Minibinder mutations against a Haloarchaeobius DUF5830 family protein

The target is a DUF5830 family protein from Haloarchaeobius.

Target sequence: MDGQDERIELGVELLSKLEDPELSLADAMDRIEVVTRDPATVREILDTAVMRGVIEREDGVVQTTGSGFVSQTSDVVTREGDYECRRCGTGISTGHFIELEAGELGPFGSSCVRKVTGRE

Starting binder sequence: NIKKIIKLLILKIFLIRKARKLGFTDDEILLFIDDFWKMKNPKKIIEVFNEFTDYYKERRKKRKQ

Here is the predicted structure of the unmutated complex.
């Protein structure tokens, strides 16, 4: 599997597990940017997610199908170390990682991981 | 209703050209365009365009930090 296909699967799985029932297109793209910053790949993630029924898009709004994340112990793990948050770039000693079937996303600070997953 | 359709097309083209002047790449505009071309309410078209450009511009600033 090439790197783009792997990114597409990560992005689609991330979208399937968001806890927000509805996002603006811009907010959805912001979540996907932790997976990839390549706009062509972002577009393919969104198109694939629509095709698979994971999301619906209309008028700049993304509706999620709403499976949601389980507890942090099931989907989010922590590791101690010397990290930079993948979302905001801040140095952190506790890295939060989102565990997906397609791979792992992270590290994040505690506030950023909540924003990516939609847990507030 | 032909006049409304033409006015919507002109608005959409104008907003796409504005995005290019703001420095958005064609790939970035394509992210938006699938929903954008289907939209028929001019007020909503402008709101979504502004939300997209404001949000993405703000995220670009965070990434440069």
């Amino acid at each position: 599997m090439d790197g783009q296909d792997e990114r597409i699967e990560l992005g689609v799985e991330l979208l399937s597990k968001l806890e927000d029932p509805e996002l603006s297109l811009a907010d959805a793209m912001d979540r996907i940017e932790v997976v990839t910053r390549d706009p062509a790949t972002v577009r393919e993630i969104l198109d694939t997610a629509v095709m698979r029924g994971v999301i619906e898009r209309e008028d700049g709004v993304v509706q999620t199908t709403g499976s949601g994340f389980v507890s942090q112990t099931s989907d989010v793990v922590t590791r101690e170390g010397d990290y930079e948050c993948r979302r905001c770039g801040t140095g952190i000693s506790t890295g939060h990682f989102i565990e997906l079937e397609a791979g792992e996303l992270g590290p994040f600070g505690s506030s950023c991981v909540r924003k990516v997953t939609g847990r507030e | 209703n032909i006049k409304k359709i033409i006015k919507l097309l002109i608005l959409k083209i104008f907003l796409i050209r504005k995005a290019r002047k703001l420095g958005f790449t064609d790939d970035e505009i394509l992210l938006f365009i699938d929903d954008f071309w289907k939209m028929k309410n001019p007020k909503k078209i402008i709101e979504v365009f502004n939300e997209f450009t404001d949000y993405y511009k703000e995220r670009r600033k965070k990434r440069k930090q």

All structures and effects on binding described here are computed, not measured.

The first mutant combines F32Y, D35S and Y56K. In the starting binder, F32 grazes target L25 and Y56 rests on target M29, while D35 lies against target R57, D59 and G60, with a salt bridge to R57 and a hydrogen bond to the G60 backbone. The combination is computed to be unfavorable, and the starting sequence remains the working design. The mutant has no reliable placement on the target. Serine cannot keep the salt bridge, which may contribute.

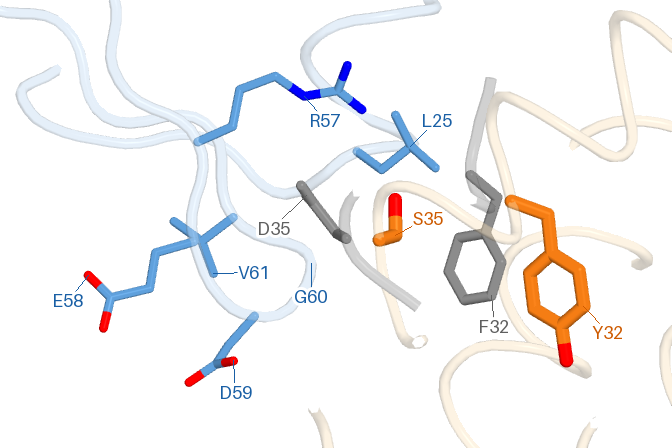
D35S and F32Y near target L25, R57, D59 and G60, with old side chains in gray, new ones in orange and target residues in blue. Dashes in these pictures mark polar contacts in a single prediction; the discussion ignores those that don't recur across predictions.

The next mutant carries E28L, Y56L and R59K. Binder E28 touches target P39, Y56 touches target M29, and R59 pairs with target D30 while lying near the like charge of target R87. The modelled interface deteriorates sharply, and the mutations are dropped. No dependable complex emerges, so the loss cannot be traced to a particular contact.

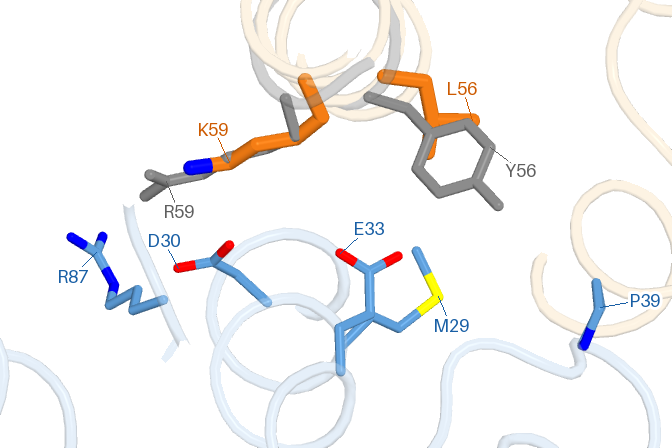
R59K and Y56L overlaid on the earlier design's pose, near target M29, D30, E33 and R87.

F32I and K62R alter two binder positions with little hold on the target: F32 only brushes target L25, and K62 has no lasting contact. The pair is predicted to be advantageous and enters the working design. I32 makes no stable contact, but R62 forms salt bridges with target D30 and E33 and touches target C88, despite approaching target R87. Binder R59 also settles against target E33. Arginine's broad charged group suits these neighboring acids and is the likelier source of the gain, although neither mutation is tested alone.

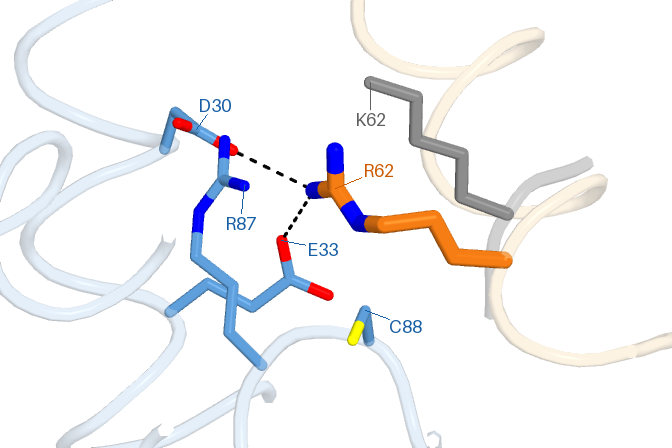
K62R with target D30, E33, R87 and C88.

L31Y, I32Y and D35R all fall in the binder's second helix. L31 sits among target M29, P39, V42 and R43, with a backbone hydrogen bond to target R57. I32 has no regular partner, and D35 engages target R57 and G60. This mutant is predicted to be severely damaging and is set aside. Its binding geometry is unresolved, but tyrosine may crowd the site that holds leucine, and R35 would face the positive charge of target R57.

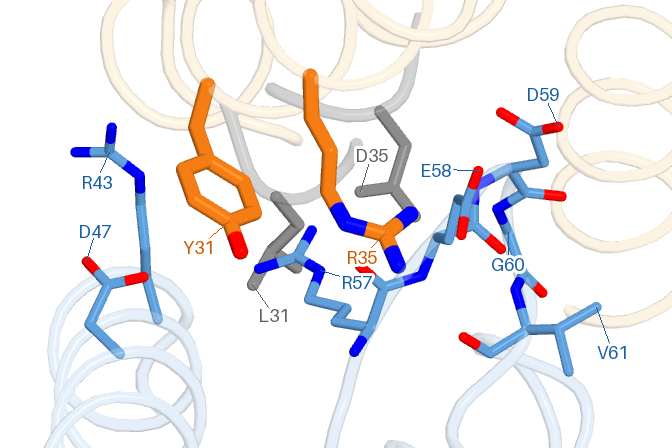
L31Y and D35R superimposed on the earlier design's pose, beside target R43, D47, R57 and G60.

D35P on its own replaces the aspartate that pairs with target R57 and hydrogen bonds to the backbone of target G60. Predicted binding diminishes greatly, so D35 stays. No convincing bound arrangement is found. Proline cannot make either polar interaction and tends to disrupt helices, and either effect could explain the loss.

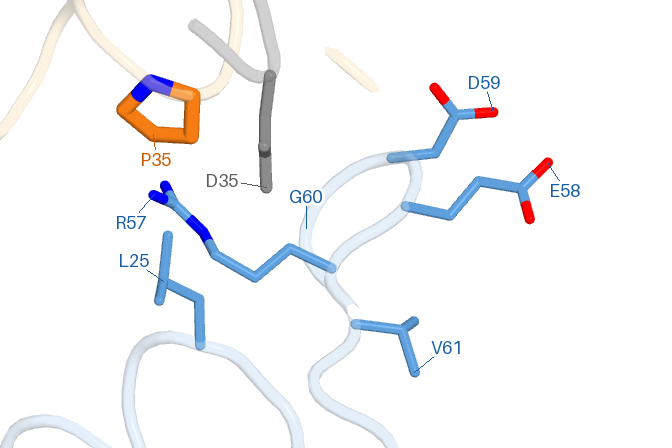
D35P beside target R57, D59 and G60.

V48A and Y55L shrink two side chains in the binder's third helix. V48 touches target G60, while Y55 lies across target A26, M29 and D30 and hydrogen bonds to target E33. The result is computed to be strongly unfavorable, and neither is kept. The binder's position becomes uncertain. Losing tyrosine's ring and hydroxyl is a plausible cause, though the smaller alanine may also matter.

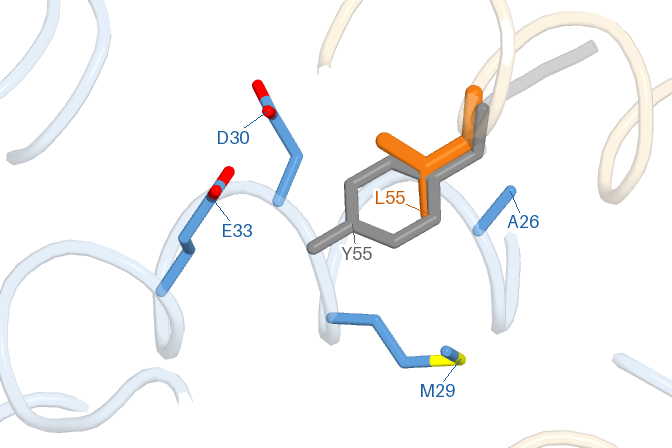
Y55L with target A26, M29, D30 and E33.

Another mutant joins E28S, D35G and Y56F. Binder E28 rests on target P39, D35 holds target R57 and G60, and Y56 at this stage only skims target M29. The modelled interface deteriorates badly, leaving the working design unchanged. There is no trustworthy complex to inspect. Glycine removes the acid and can loosen a helix, making D35G a reasonable suspect among the three.

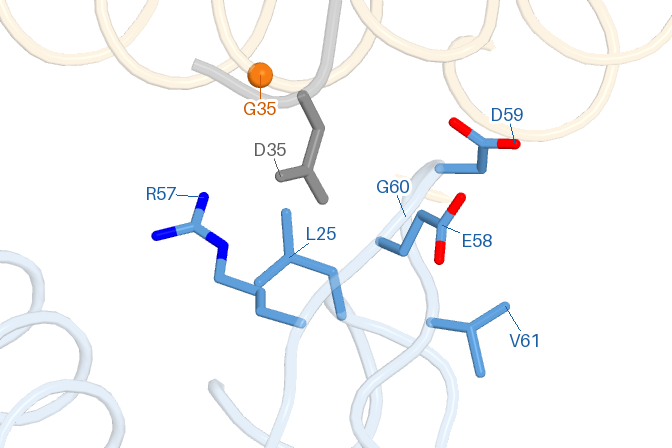
D35G placed on the earlier design's pose, near target R57, D59 and G60.

E28L alone puts a hydrophobic side chain where glutamate meets target P39. It is predicted to diminish binding and is not retained. L28 still touches that proline, and new contacts join binder D27 to target A40 and binder F52 to target L25. However, binder L31 loses target P39 and V42, and binder D34 loses its salt bridge to target R43. Leucine appears to shift the helix at the expense of more useful contacts.

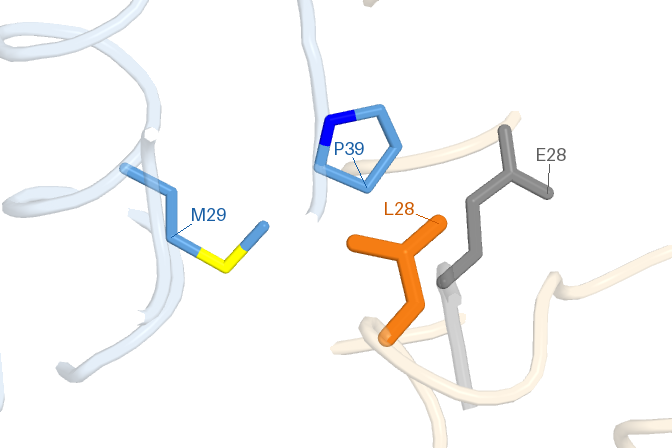
E28L next to target M29 and P39.

F52S exchanges an aromatic ring lying against target M29 for a small polar side chain. The modelled interface improves, and S52 is carried forward. Serine makes only glancing contact with target L25, A26 and M29. Binder K44 now reaches target D59, while L31 loses its backbone hydrogen bond to target R57 and D35 lets go of target G60. These contacts do not readily explain the gain, though less bulk may let the binder settle differently.

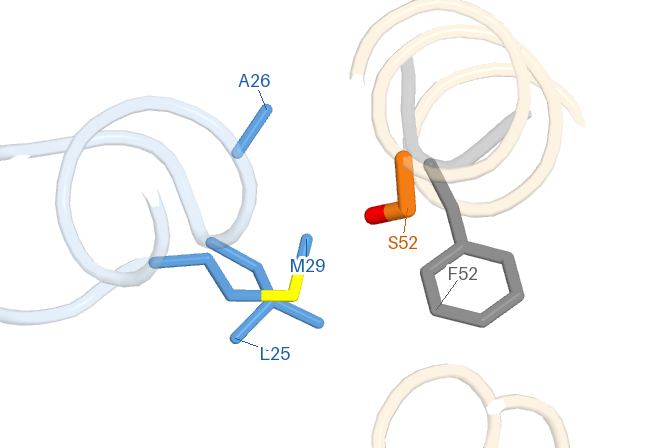
F52S with target L25, A26 and M29.

S52T adds a methyl group to the serine that lightly touches target L25, A26 and M29. The mutation is computed to be unfavorable, so serine remains. T52 presses against target M29, as phenylalanine did. Both fare worse than serine, suggesting that this position benefits from leaving room beside the methionine.

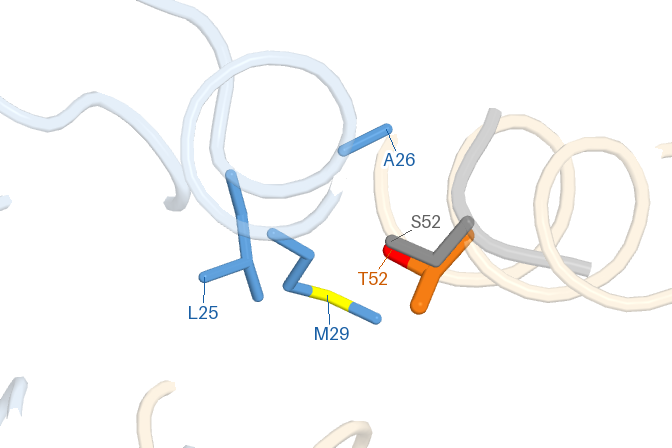
S52T with target L25, A26 and M29.

L31I, N41D and R59L come together. Binder L31 contacts target M29, P39, V42 and R43, and loop residue N41 has no consistent partner. R59 now pairs with target E33, still close to target R87. The set is predicted to boost binding, and all three join the working design. I31 keeps leucine's contacts, adds target L25 and restores the backbone hydrogen bond to target R57. L59 rests on target E33, and D41 stays unengaged.

Elsewhere, binder D27 gains target A40, D35 regains its hydrogen bond to target G60, and Y55 gains target A26 but loses its hydrogen bond to target E33. A better hydrophobic fit at position 31 and less repulsion at 59 could both contribute, but their effects are not separated.

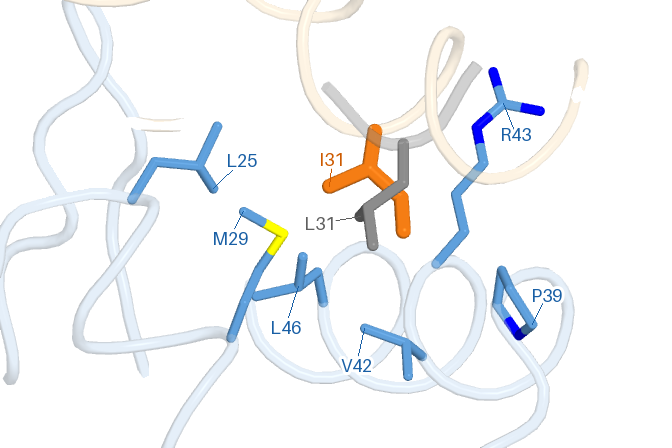
L31I among target L25, M29, P39, V42, R43 and L46.

R63E reverses the charge of a binder residue that forms a salt bridge with target E33, hydrogen bonds to the backbone of target R87 and lies against the positive target R37. The reversal is predicted to be highly damaging, and R63 is retained. E63 scarcely reaches target R37. Binder Y55 gains a hydrogen bond to the target M29 backbone and R62 a salt bridge to target E33, without making up the loss. Arginine's interactions apparently outweigh the cost of the nearby like charge.

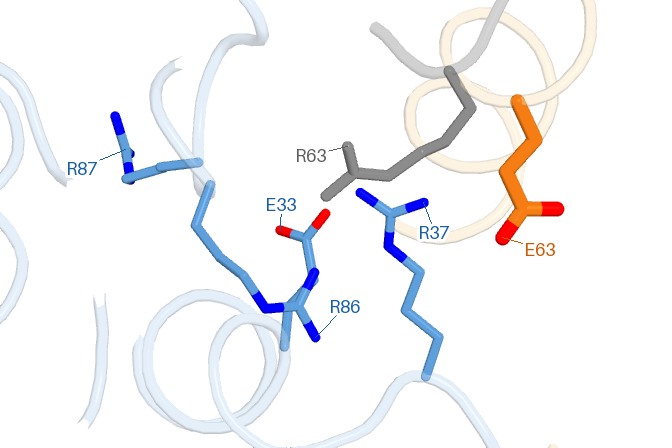
R63E near target E33, R37, R86 and R87.

L30K introduces a positive charge where leucine leans on target R43. The modelled interface deteriorates markedly, and the mutation is discarded. The mutant cannot be placed with confidence. Leucine can lie along the hydrocarbon part of arginine, whereas lysine probably repels its charged end.

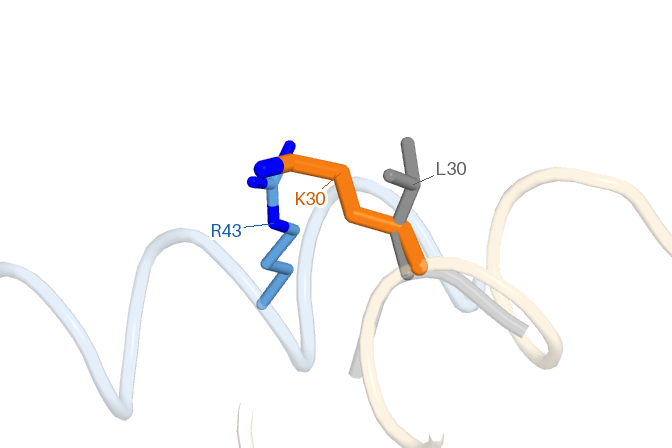
L30K overlaid on the earlier design's pose, beside target R43.

In the mutant carrying E28Q, Y56H and K61A, the old E28 touches target P39, Y56 touches target M29, and K61 has no persistent contact. The trio is computed to be very unfavorable and is not adopted. No clear binding mode remains. Histidine may cover the methionine less well than tyrosine, although an effect of the other mutations cannot be excluded.

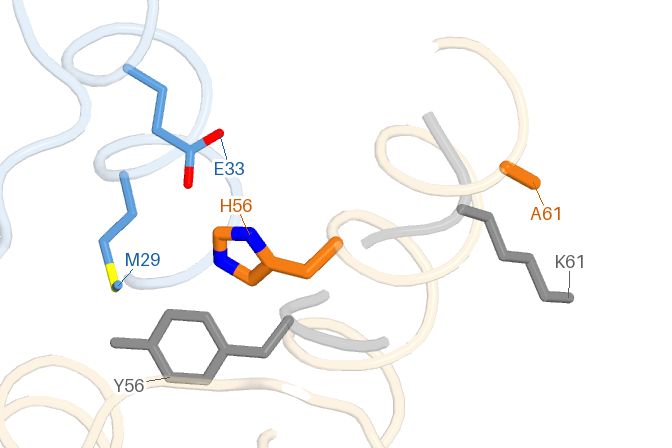
Y56H and K61A, shown with target M29 and E33.

M39Y changes a binder loop residue that lies against target D59. A large drop in binding is predicted, so methionine stays. Without a reliable complex the cause is unclear, but a rigid ring may fit this target loop less easily than a flexible chain.

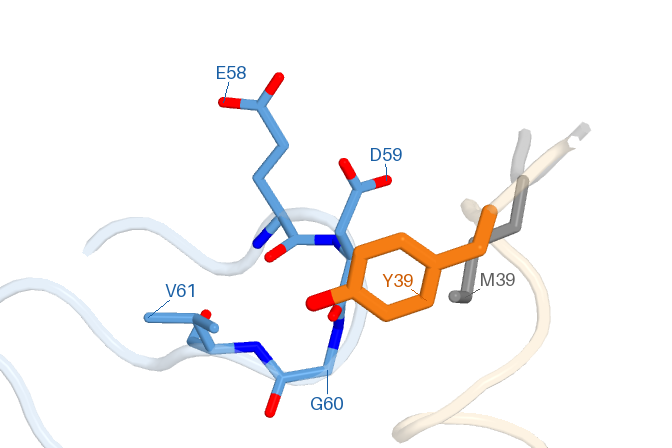
M39Y superimposed on the earlier design's pose, near target E58, D59, G60 and V61.

E28Q and E58R replace two binder glutamates, the first resting on target P39 and the second lacking a stable partner. Together they are computed to be favorable, and both are kept. Q28 still touches the proline and R58 remains unengaged, so the contacts do not account for the improvement. A more positive binder may suit this acidic target. The result also suggests that E28Q was not by itself responsible for the loss seen with Y56H and K61A.

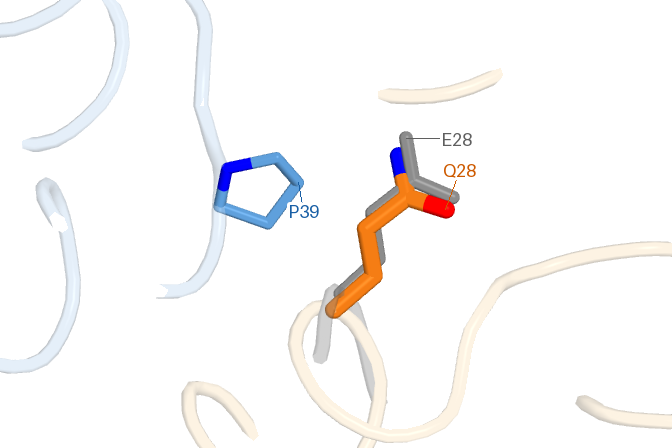
E28Q against target P39.

The best design overall carries E28Q, L31I, F32I, N41D, F52S, E58R, R59L and K62R. Its interface is modelled with confidence and is computed to be far more favorable than the starting one.

Final binder sequence: NIKKIIKLLILKIFLIRKARKLGFTDDQILIIIDDFWKMKDPKKIIEVFNESTDYYKRLRKRRKQ

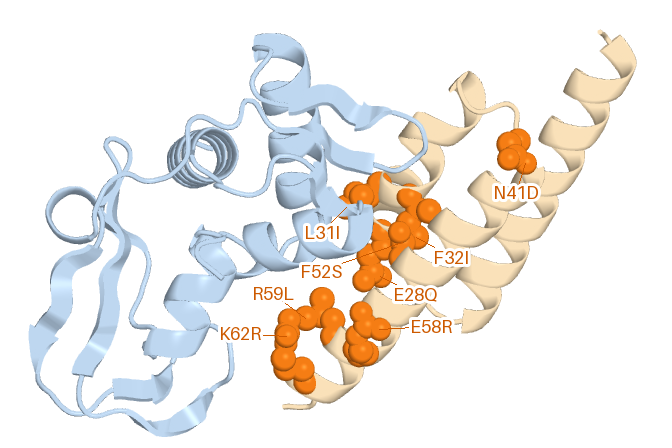
The whole final complex, with the target in pale blue, the binder in pale orange and side chains that differ from the start as orange spheres.

On the binder's second helix, the predictions favor an aliphatic residue at 31, where isoleucine meets target L25, M29, V42 and R43, and leucine at 30 against target R43. Acids belong beside them, with D34 pairing with target R43 and R57, and D35 with target R57. Binder D27 and a polar residue at 28, here glutamine, cover target P39. Flexible M39 and K44 meet target D59, and V48 meets target G60.

Further along the third helix, the favored pattern is a small serine at 52 and tyrosines at 55 and 56 over target M29, although the tyrosines are only ever replaced alongside other mutations. Uncharged leucine is accepted at 59, and arginines at 62 and 63 pair with target D30 and E33.

Single mutations argue against leucine at binder position 28, lysine at 30, proline at 35, tyrosine at 39, threonine or phenylalanine at 52, and glutamate at 63. Combined mutations add a less certain warning against tyrosine at 31 and against giving up D35, Y55 or Y56.